# Mutating a nanobody against the molybdopterin synthase sulfur carrier subunit

The starting design is a nanobody modelled against the molybdopterin synthase sulfur carrier subunit from Synechococcales. All structures and binding effects here are computed, and none is measured.

Target: MAVSADLPSQVQVRLFAGLREAMGWSEQLVELAPAADATPHQLWRQLGLQPAHPPAGVRVAINQQFATWDASLAAGDELAFLPPISGG

Starting design: EVQLLESGGGEVQPGGSLRLSCAASGFTISDYVMSWYRQAPGKQREWVSTITYEGFKTYAESVKGRFTISRDNAKNTLYLQMSSLRAEDTAVYYCAARDPDYDEFVGPPYWGQGTLVTVKP

Predicted structure:
């Protein structure tokens, strides 16, 4: 039997549009380290998407609301990476 | 010029093991985000595993616990250790590389030619 506190804290990460197509995956469950600040930037780097800086124009959403790249993530959150719209 | 050359594919029985290698030239693999992908006949290419230059490793759910990605920086070579192989693992496996400072989000610009893995029924 697993108690919720014994399960790893996880965030569901989703890629959309060209990011999904380019990376070849659309979603992953990512474990949050207890001692690290979990932010969209940290998970972007951890997933190998862009380790130094997020690319210009990619926006993030946490639980379907736009958020900053340094927002705090909590267990059970859904994080979406949203690429820019061309022409804009 | 960036080049990636996969090897180590072959035929194997279910439950068997193989190690794939990807020899890189034109860049230092420990500075890049390295990935394995695979493509079965008639299917879309599928992501398998990634190792970042910081050493974070991620795996597709279908291979977790069975496949291990690693690299040997002295040989400039990426590996995929595959075990407990199943018929559904049959595919051409590709090595892919992306510069971590690359500011496009269109995915890995560099691909190998692929190596065929066949798991017999």
């Amino acid at each position: 039997m697993a108690v919720s506190a014994d399960l790893p804290s996880q965030v569901q990460v989703r890629l959309f549009a060209g990011l999904r197509e380019a990376m070849g995956w659309s979603e992953q469950l990512v474990e949050l380290a207890p001692a690290a600040d979990a932010t969209p930037h940290q998970l972007w780097r951890q997933l190998g998407l862009q380790p130094a800086h997020p690319p210009a124009g990619v926006r993030v959403a946490i639980n379907q609301q736009f958020a900053t790249w340094d927002a705090s993530l909590a267990a059970g959150d859904e994080l979406a990476f949203l690429p820019p719209i061309s022409g804009g | 010029e960036v080049q990636l050359l996969e090897s180590g594919g072959g035929e194997v029985q279910p439950g068997g093991s193989l190690r794939l290698s990807c020899a890189a030239s034109g860049f230092t693999i420990s500075d890049y985000v390295m990935s394995w992908y695979r493509q079965a006949p008639g299917k879309q290419r599928e992501w398998v595993s990634t190792i970042t230059y910081e050493g974070f490793k991620t795996y597709a759910e279908s291979v977790k616990g069975r496949f291990t990605i690693s690299r040997d920086n002295a040989k400039n070579t990426l590996y995929l250790q595959m075990s407990s192989l199943r018929a559904e693992d049959t595919a051409v496996y590709y090595c892919a590389a992306r510069d971590p400072d690359y500011d496009e989000f269109v995915g890995p610009p560099y691909w190998g030619q692929g190596t065929l893995v066949t798991v017999k029924p």

Numbering is sequential along each chain, with no antibody scheme applied. In the binder's framework, Tyr37 rests on target Met23 and hydrogen-bonds to its backbone, while Trp47 covers target Gly24, Trp25 and Gln28. CDR1's Val33 sits against target Gly48. In CDR2, Glu54 forms a salt bridge with target Arg45, and Phe56 leans on target Gln46. CDR3's Phe105 meets a nonpolar patch of target Leu19, Pro55, Val58, Pro83 and Pro84.

Every mutation is in the binder. Each candidate is built from, and compared with, the best design so far, called the reference.

## Arg98Lys

Incorporating Arg98Lys is predicted to reduce affinity. Arg98, in CDR3, only grazes target Met23 and Gln50, and the lysine variant cannot be placed reliably, so the contacts leave the loss unexplained.

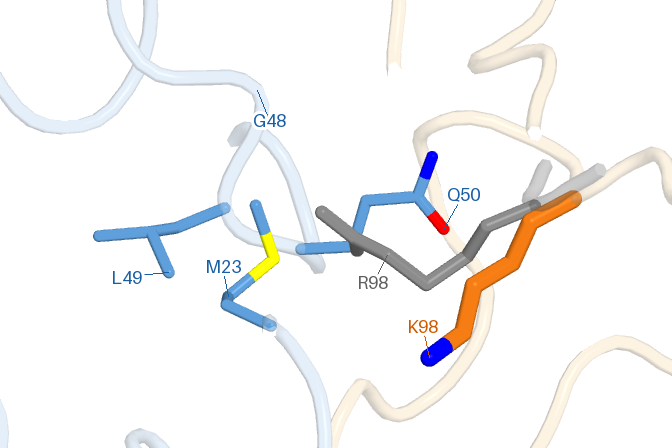
Arg98Lys, with the old side chain gray, the new one orange, and target Met23, Gly48, Leu49 and Gln50 blue. Only one of the repeated predictions is pictured each time, with dashes for its possible hydrogen bonds; the discussion ignores those that don't recur across predictions.

## Phe56Tyr

The Phe56Tyr variant is expected to bind about as strongly as the reference. The ring stays against target Gln46, and its new hydroxyl hydrogen-bonds to target Gln42, perhaps only repaying the cost of shedding water. Phe56 stays.

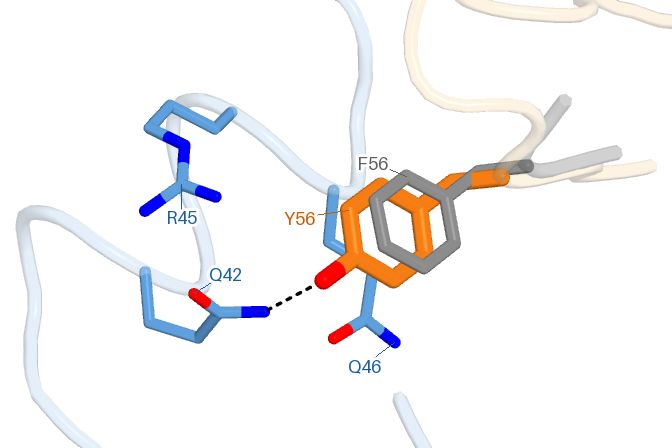
Phe56Tyr with target Gln42, Arg45 and Gln46.

## Tyr102Leu

Modelled engagement by the Tyr102Leu variant is essentially unchanged. The CDR3 tyrosine has no lasting contact, and leucine merely brushes target Pro51. Binder Pro100 gains a backbone hydrogen bond with target Ala52, without evident benefit. The reference stands.

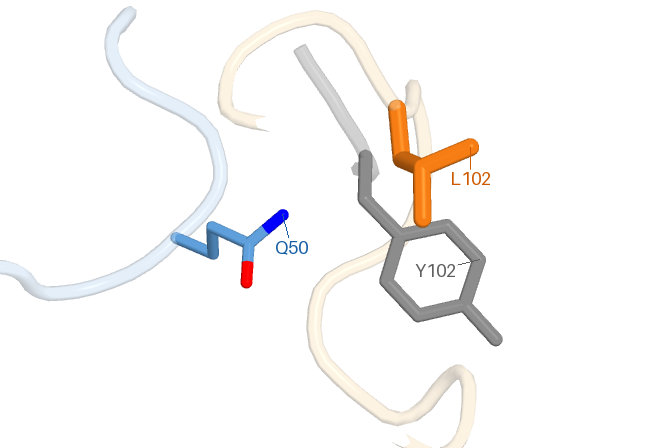
Tyr102Leu with target Gln50.

## Val33Thr and Tyr53Phe

Predicted affinity after Val33Thr and Tyr53Phe stands about level with the reference. Threonine keeps valine's contact with target Gly48 and adds a hydrogen bond to target Gln50. In CDR2, phenylalanine settles on target Ala52 where tyrosine had no stable partner, and binder Val106 also meets target Ala22. Neither mutation is kept.

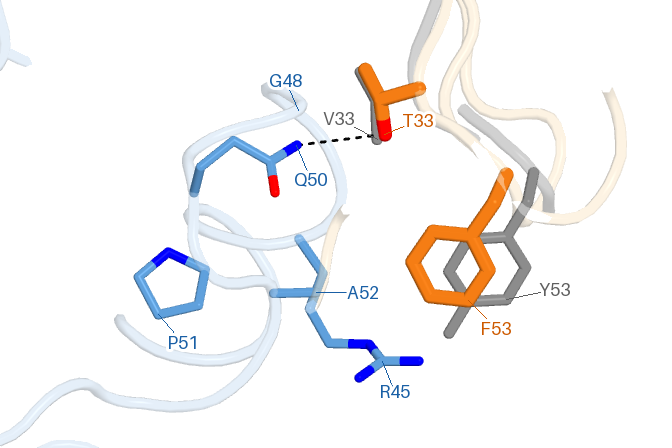
Val33Thr and Tyr53Phe with target Arg45, Gly48, Gln50, Pro51 and Ala52.

## Thr58Asn

Given Thr58Asn, the model expects improved binding. The CDR2 threonine only skims target Gln28, Gln46 and Leu47, whereas asparagine hydrogen-bonds to the Gln46 backbone and lies against Leu47. Its amide plausibly spans a gap that the shorter hydroxyl cannot. Binder Val106 also gains contact with target Ala22. This candidate becomes the reference.

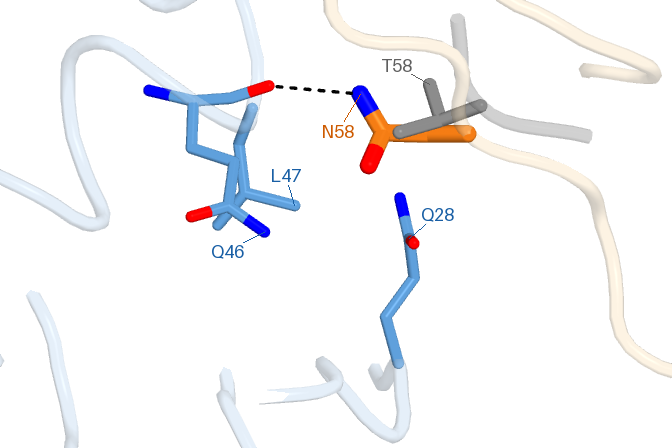
Thr58Asn with target Gln28, Gln46 and Leu47.

## Tyr53Pro and Tyr59Asn

Here Tyr53Pro and Tyr59Asn are examined. Predicted binding is about the same. Proline gives up a faint contact with target Ala52, and asparagine grazes target Gln28 as tyrosine did. Both CDR2 rings appear dispensable here, but the reference stands.

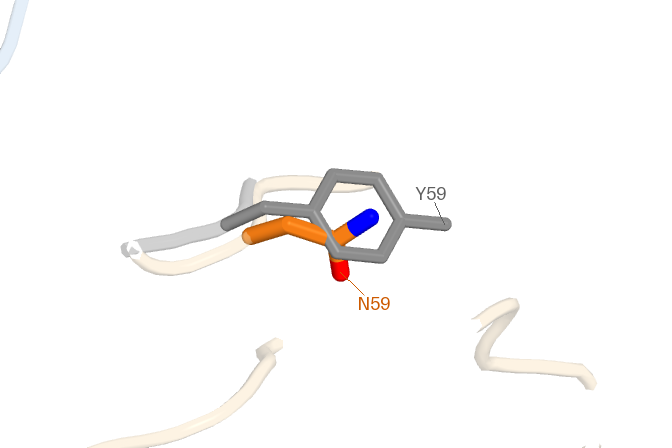
Tyr59Asn, with no target residue near enough to draw.

## Phe56Tyr alongside Asn58

Incorporating Phe56Tyr into the new reference is predicted to leave affinity much the same. Tyrosine again keeps the contact with target Gln46 and bonds to target Gln42, so an added hydrogen bond need not help. Phe56 stays.

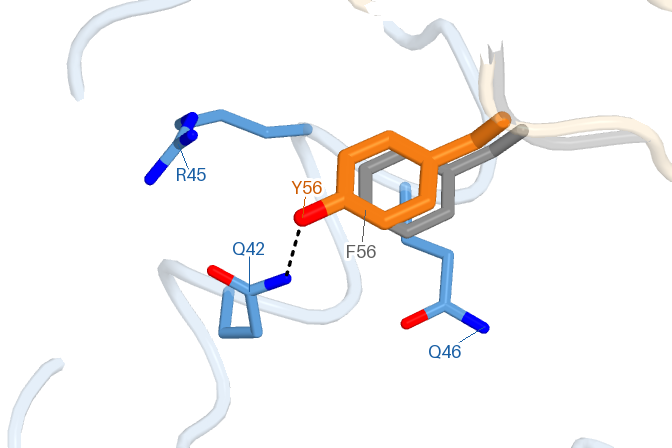
Phe56Tyr beside target Gln42, Arg45 and Gln46.

## Arg98Trp

The Arg98Trp variant is expected to bind far less strongly. In this reference, arginine donates a hydrogen bond to the backbone of target Ala22. The variant has no reliable placement, but a bulky, rigid indole seems unlikely to reproduce that long polar reach. Arg98 stays.

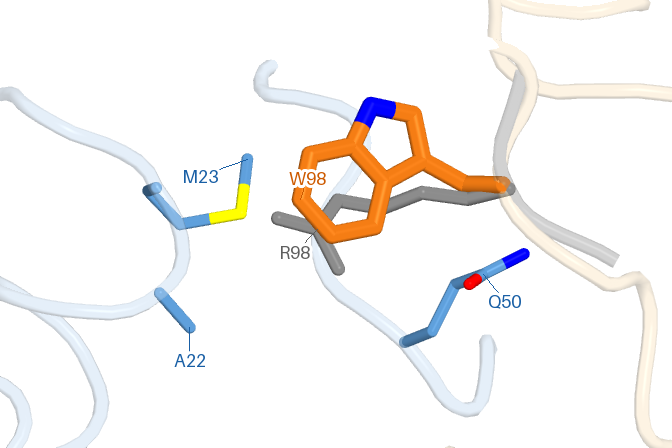
Arg98Trp laid onto the earlier design's pose, with target Ala22, Met23 and Gln50.

## Tyr102Ser and Phe105Ile

Modelled engagement by the Tyr102Ser and Phe105Ile variant intensifies greatly. Serine sits against target Gln50, where tyrosine held no contact. Isoleucine keeps target Pro55 and Val58 but releases Leu19, Pro83 and Pro84.

The backbones of binder Pro100 and Gly107 gain hydrogen bonds to target Ala52 and Gln50 respectively, though binder Asn58 leaves target Leu47. The smaller side chains may let CDR3 settle closer. Both mutations pass into the new reference.

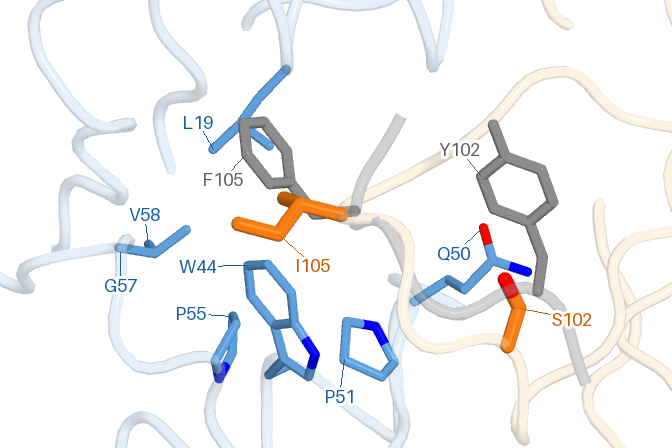
Tyr102Ser and Phe105Ile with target Leu19, Trp44, Gln50, Pro51, Pro55, Gly57 and Val58.

## Asn58Trp and Asp99Gln

Predicted affinity after Asn58Trp and Asp99Gln stands far below that of the reference. Beforehand, Asn58 bonds to the target Gln46 backbone, and the Asp99 backbone in CDR3 bonds to target Gln50. The variant cannot be placed with confidence. Either mutation could be responsible, and both are dropped.

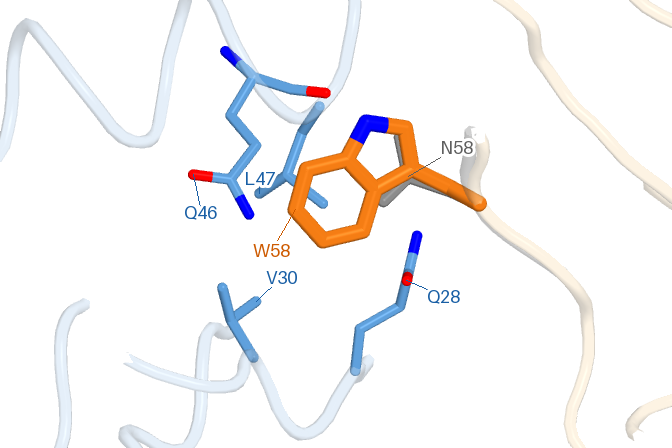
Asn58Trp laid onto the earlier design's pose, with target Gln28, Val30, Gln46 and Leu47.

## Tyr53Phe and Tyr59Trp

Given Tyr53Phe and Tyr59Trp, the model expects diminished binding. Position 53 goes from brushing target Arg45 and Ala52 to resting on Ala52, while position 59 still only grazes target Gln28. These contacts do not explain the loss. Neither mutation is kept.

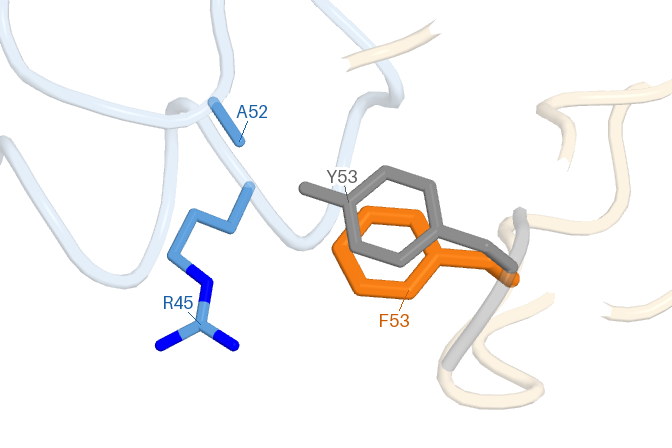
Tyr53Phe with target Arg45 and Ala52.

## Glu54Tyr and Glu104Leu

Here Glu54Tyr and Glu104Leu are examined. Predicted binding is greatly diminished. Tyrosine lies against target Arg45 but has no charge to sustain the salt bridge. Position 104, in CDR3, stays at the fringe of target Gln50 and Pro51, and binder Ser102 loses Gln50. The broken charge pair is a likely cause, though it is not isolated. Both glutamates stay.

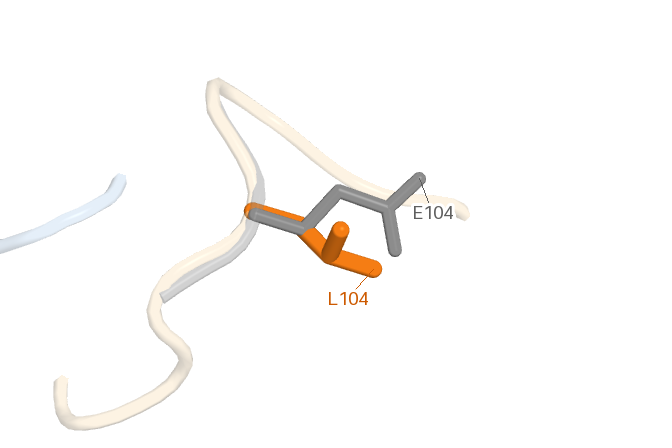
Glu104Leu, with no target residue near enough to draw.

## Ile105Phe

Incorporating Ile105Phe is predicted to reduce affinity. The restored ring adds target Leu19 and Pro83 to Pro55 and Val58, and binder Arg98 gains a hydrogen bond to target Gln50. However, the binder's Gly107 backbone loses its bond to Gln50. This reversal isolates a benefit of isoleucine, which stays, and suggests that loop seating matters more than broader nonpolar contact.

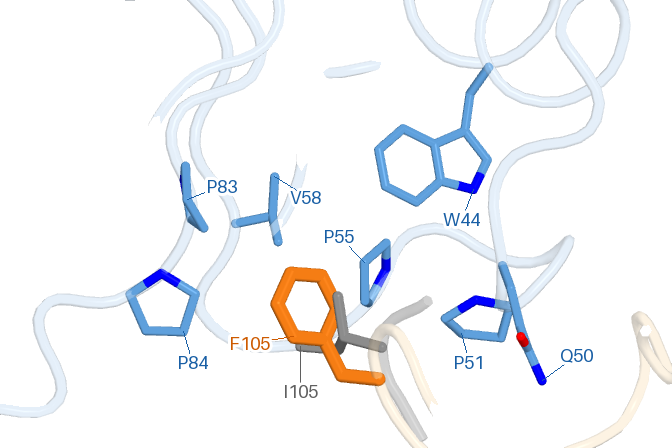
Ile105Phe with target Trp44, Gln50, Pro51, Pro55, Val58, Pro83 and Pro84.

## Ile105Ser and Gly107His

The Ile105Ser and Gly107His variant is expected to bind far less strongly. Serine abandons target Pro55 and Val58, and histidine loses glycine's backbone bond to target Gln50. Binder Ser102 also leaves Gln50, and binder Val106 leaves target Leu19 and Ala22. Serine may be too small and polar for the patch, or histidine may distort the loop. Both are dropped.

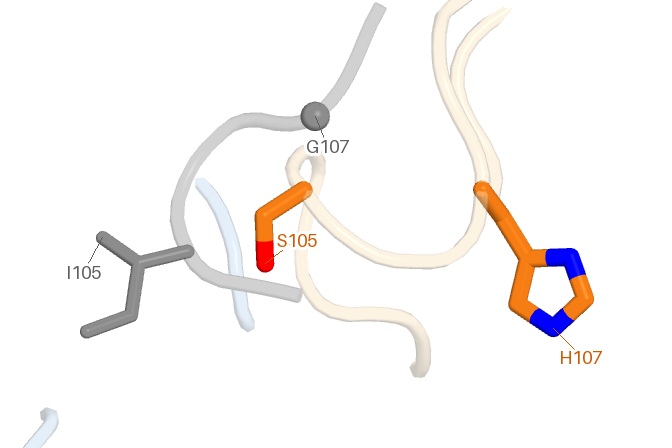
Ile105Ser and Gly107His, with the old binder laid onto the new pose and no target residue near enough to draw.

## Arg98Glu

Modelled engagement by the Arg98Glu variant wanes sharply. Glutamate still meets target Gln50 but cannot donate arginine's hydrogen bond to target Ala22. Binder Asp99 and Ser102 lose their hold on Gln50, and binder Pro100 its bond with target Ala52. New contacts from binder Asn58 to target Leu47 and binder Ile105 to target Leu19 do not compensate. Arg98 stays.

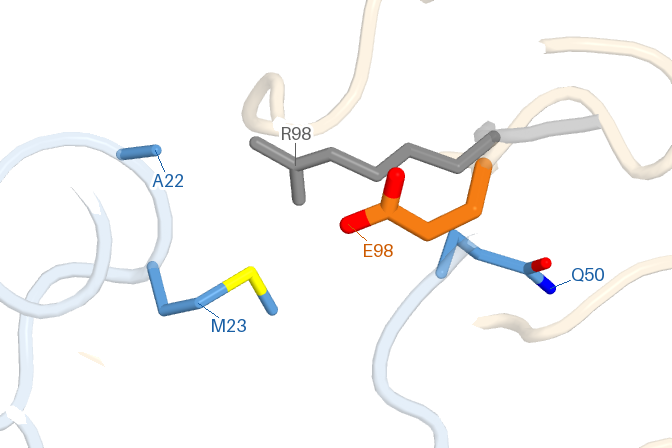
Arg98Glu with target Ala22, Met23 and Gln50.

## Arg98Asn

Predicted affinity after Arg98Asn stands far below that of the reference. Asparagine also keeps target Gln50 and loses the Ala22 bond. Binder Asp99 and Ser102 again release Gln50, binder Asn58 regains target Leu47, and binder Ile105 trades target Val58 for Leu19. Since lysine, tryptophan and glutamate also fare worse, arginine's length and guanidinium group together probably matter more than charge alone. The reference stands.

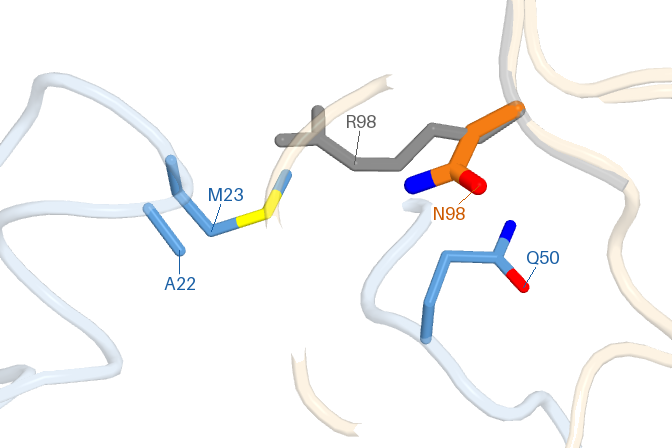
Arg98Asn with target Ala22, Met23 and Gln50.

## Ser102Asp and Glu104Tyr

Given Ser102Asp and Glu104Tyr, the model expects diminished binding. Aspartate leaves target Gln50 and only skims Pro51, while position 104 remains marginal to both. Binder Pro100 and Gly107 lose their backbone bonds to the target, though binder Asn58 regains target Leu47. CDR3 seems less well seated, but neither mutation can be singled out. Both are dropped.

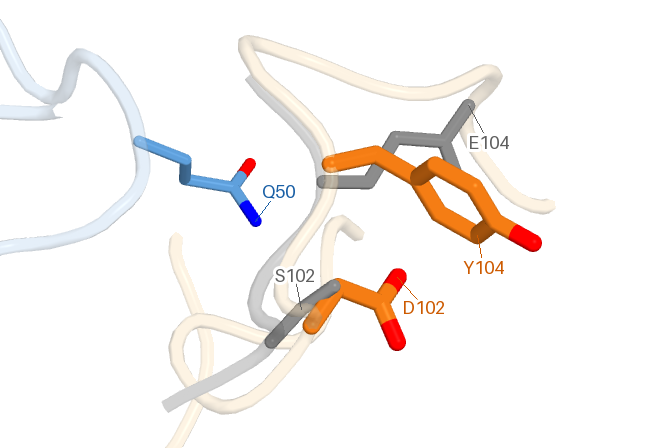
Ser102Asp and Glu104Tyr with target Gln50.

## The resulting design

The best design carries Thr58Asn, Tyr102Ser and Phe105Ile. It is predicted to bind far better than the start, with moderate confidence in its modelled interface.

Final design: EVQLLESGGGEVQPGGSLRLSCAASGFTISDYVMSWYRQAPGKQREWVSTITYEGFKNYAESVKGRFTISRDNAKNTLYLQMSSLRAEDTAVYYCAARDPDSDEIVGPPYWGQGTLVTVKP

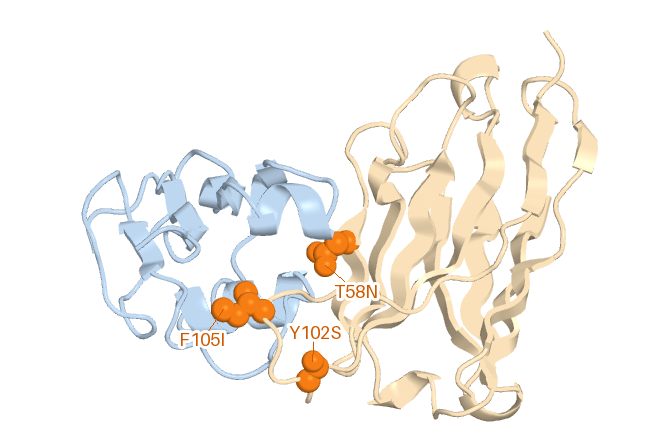
The final complex, with the target pale blue, the binder pale orange and the side chains that differ from the start as orange spheres.

## What this target wants

The predictions favor a CDR3 whose backbone hydrogen-bonds to target Gln50 and Ala52, through binder Asp99, Pro100, Val106 and Gly107. The preferred loop has arginine at 98 reaching the target Ala22 backbone, and compact hydrophobic side chains nearby: Ile105 on target Pro55 and Val58, and Val106 on target Leu19, Ala22 and Met23. Small residues at 102 and 107 accompany this fit, though their separate contributions are unresolved.

In CDR2, the predictions favor an amide at 58 for the target Gln46 backbone, and probably an acid at 54 for target Arg45. Phenylalanine and tyrosine serve equally at 56. Binder Val33, Tyr37 and Trp47 keep their starting contacts, although the latter two are untested.

The predictions argue against replacing Arg98, restoring phenylalanine at 105, or disturbing the loop's backbone bonds. Giving up the salt bridge or placing tryptophan at 58 or 59 also looks unfavorable, on the evidence of paired mutations only.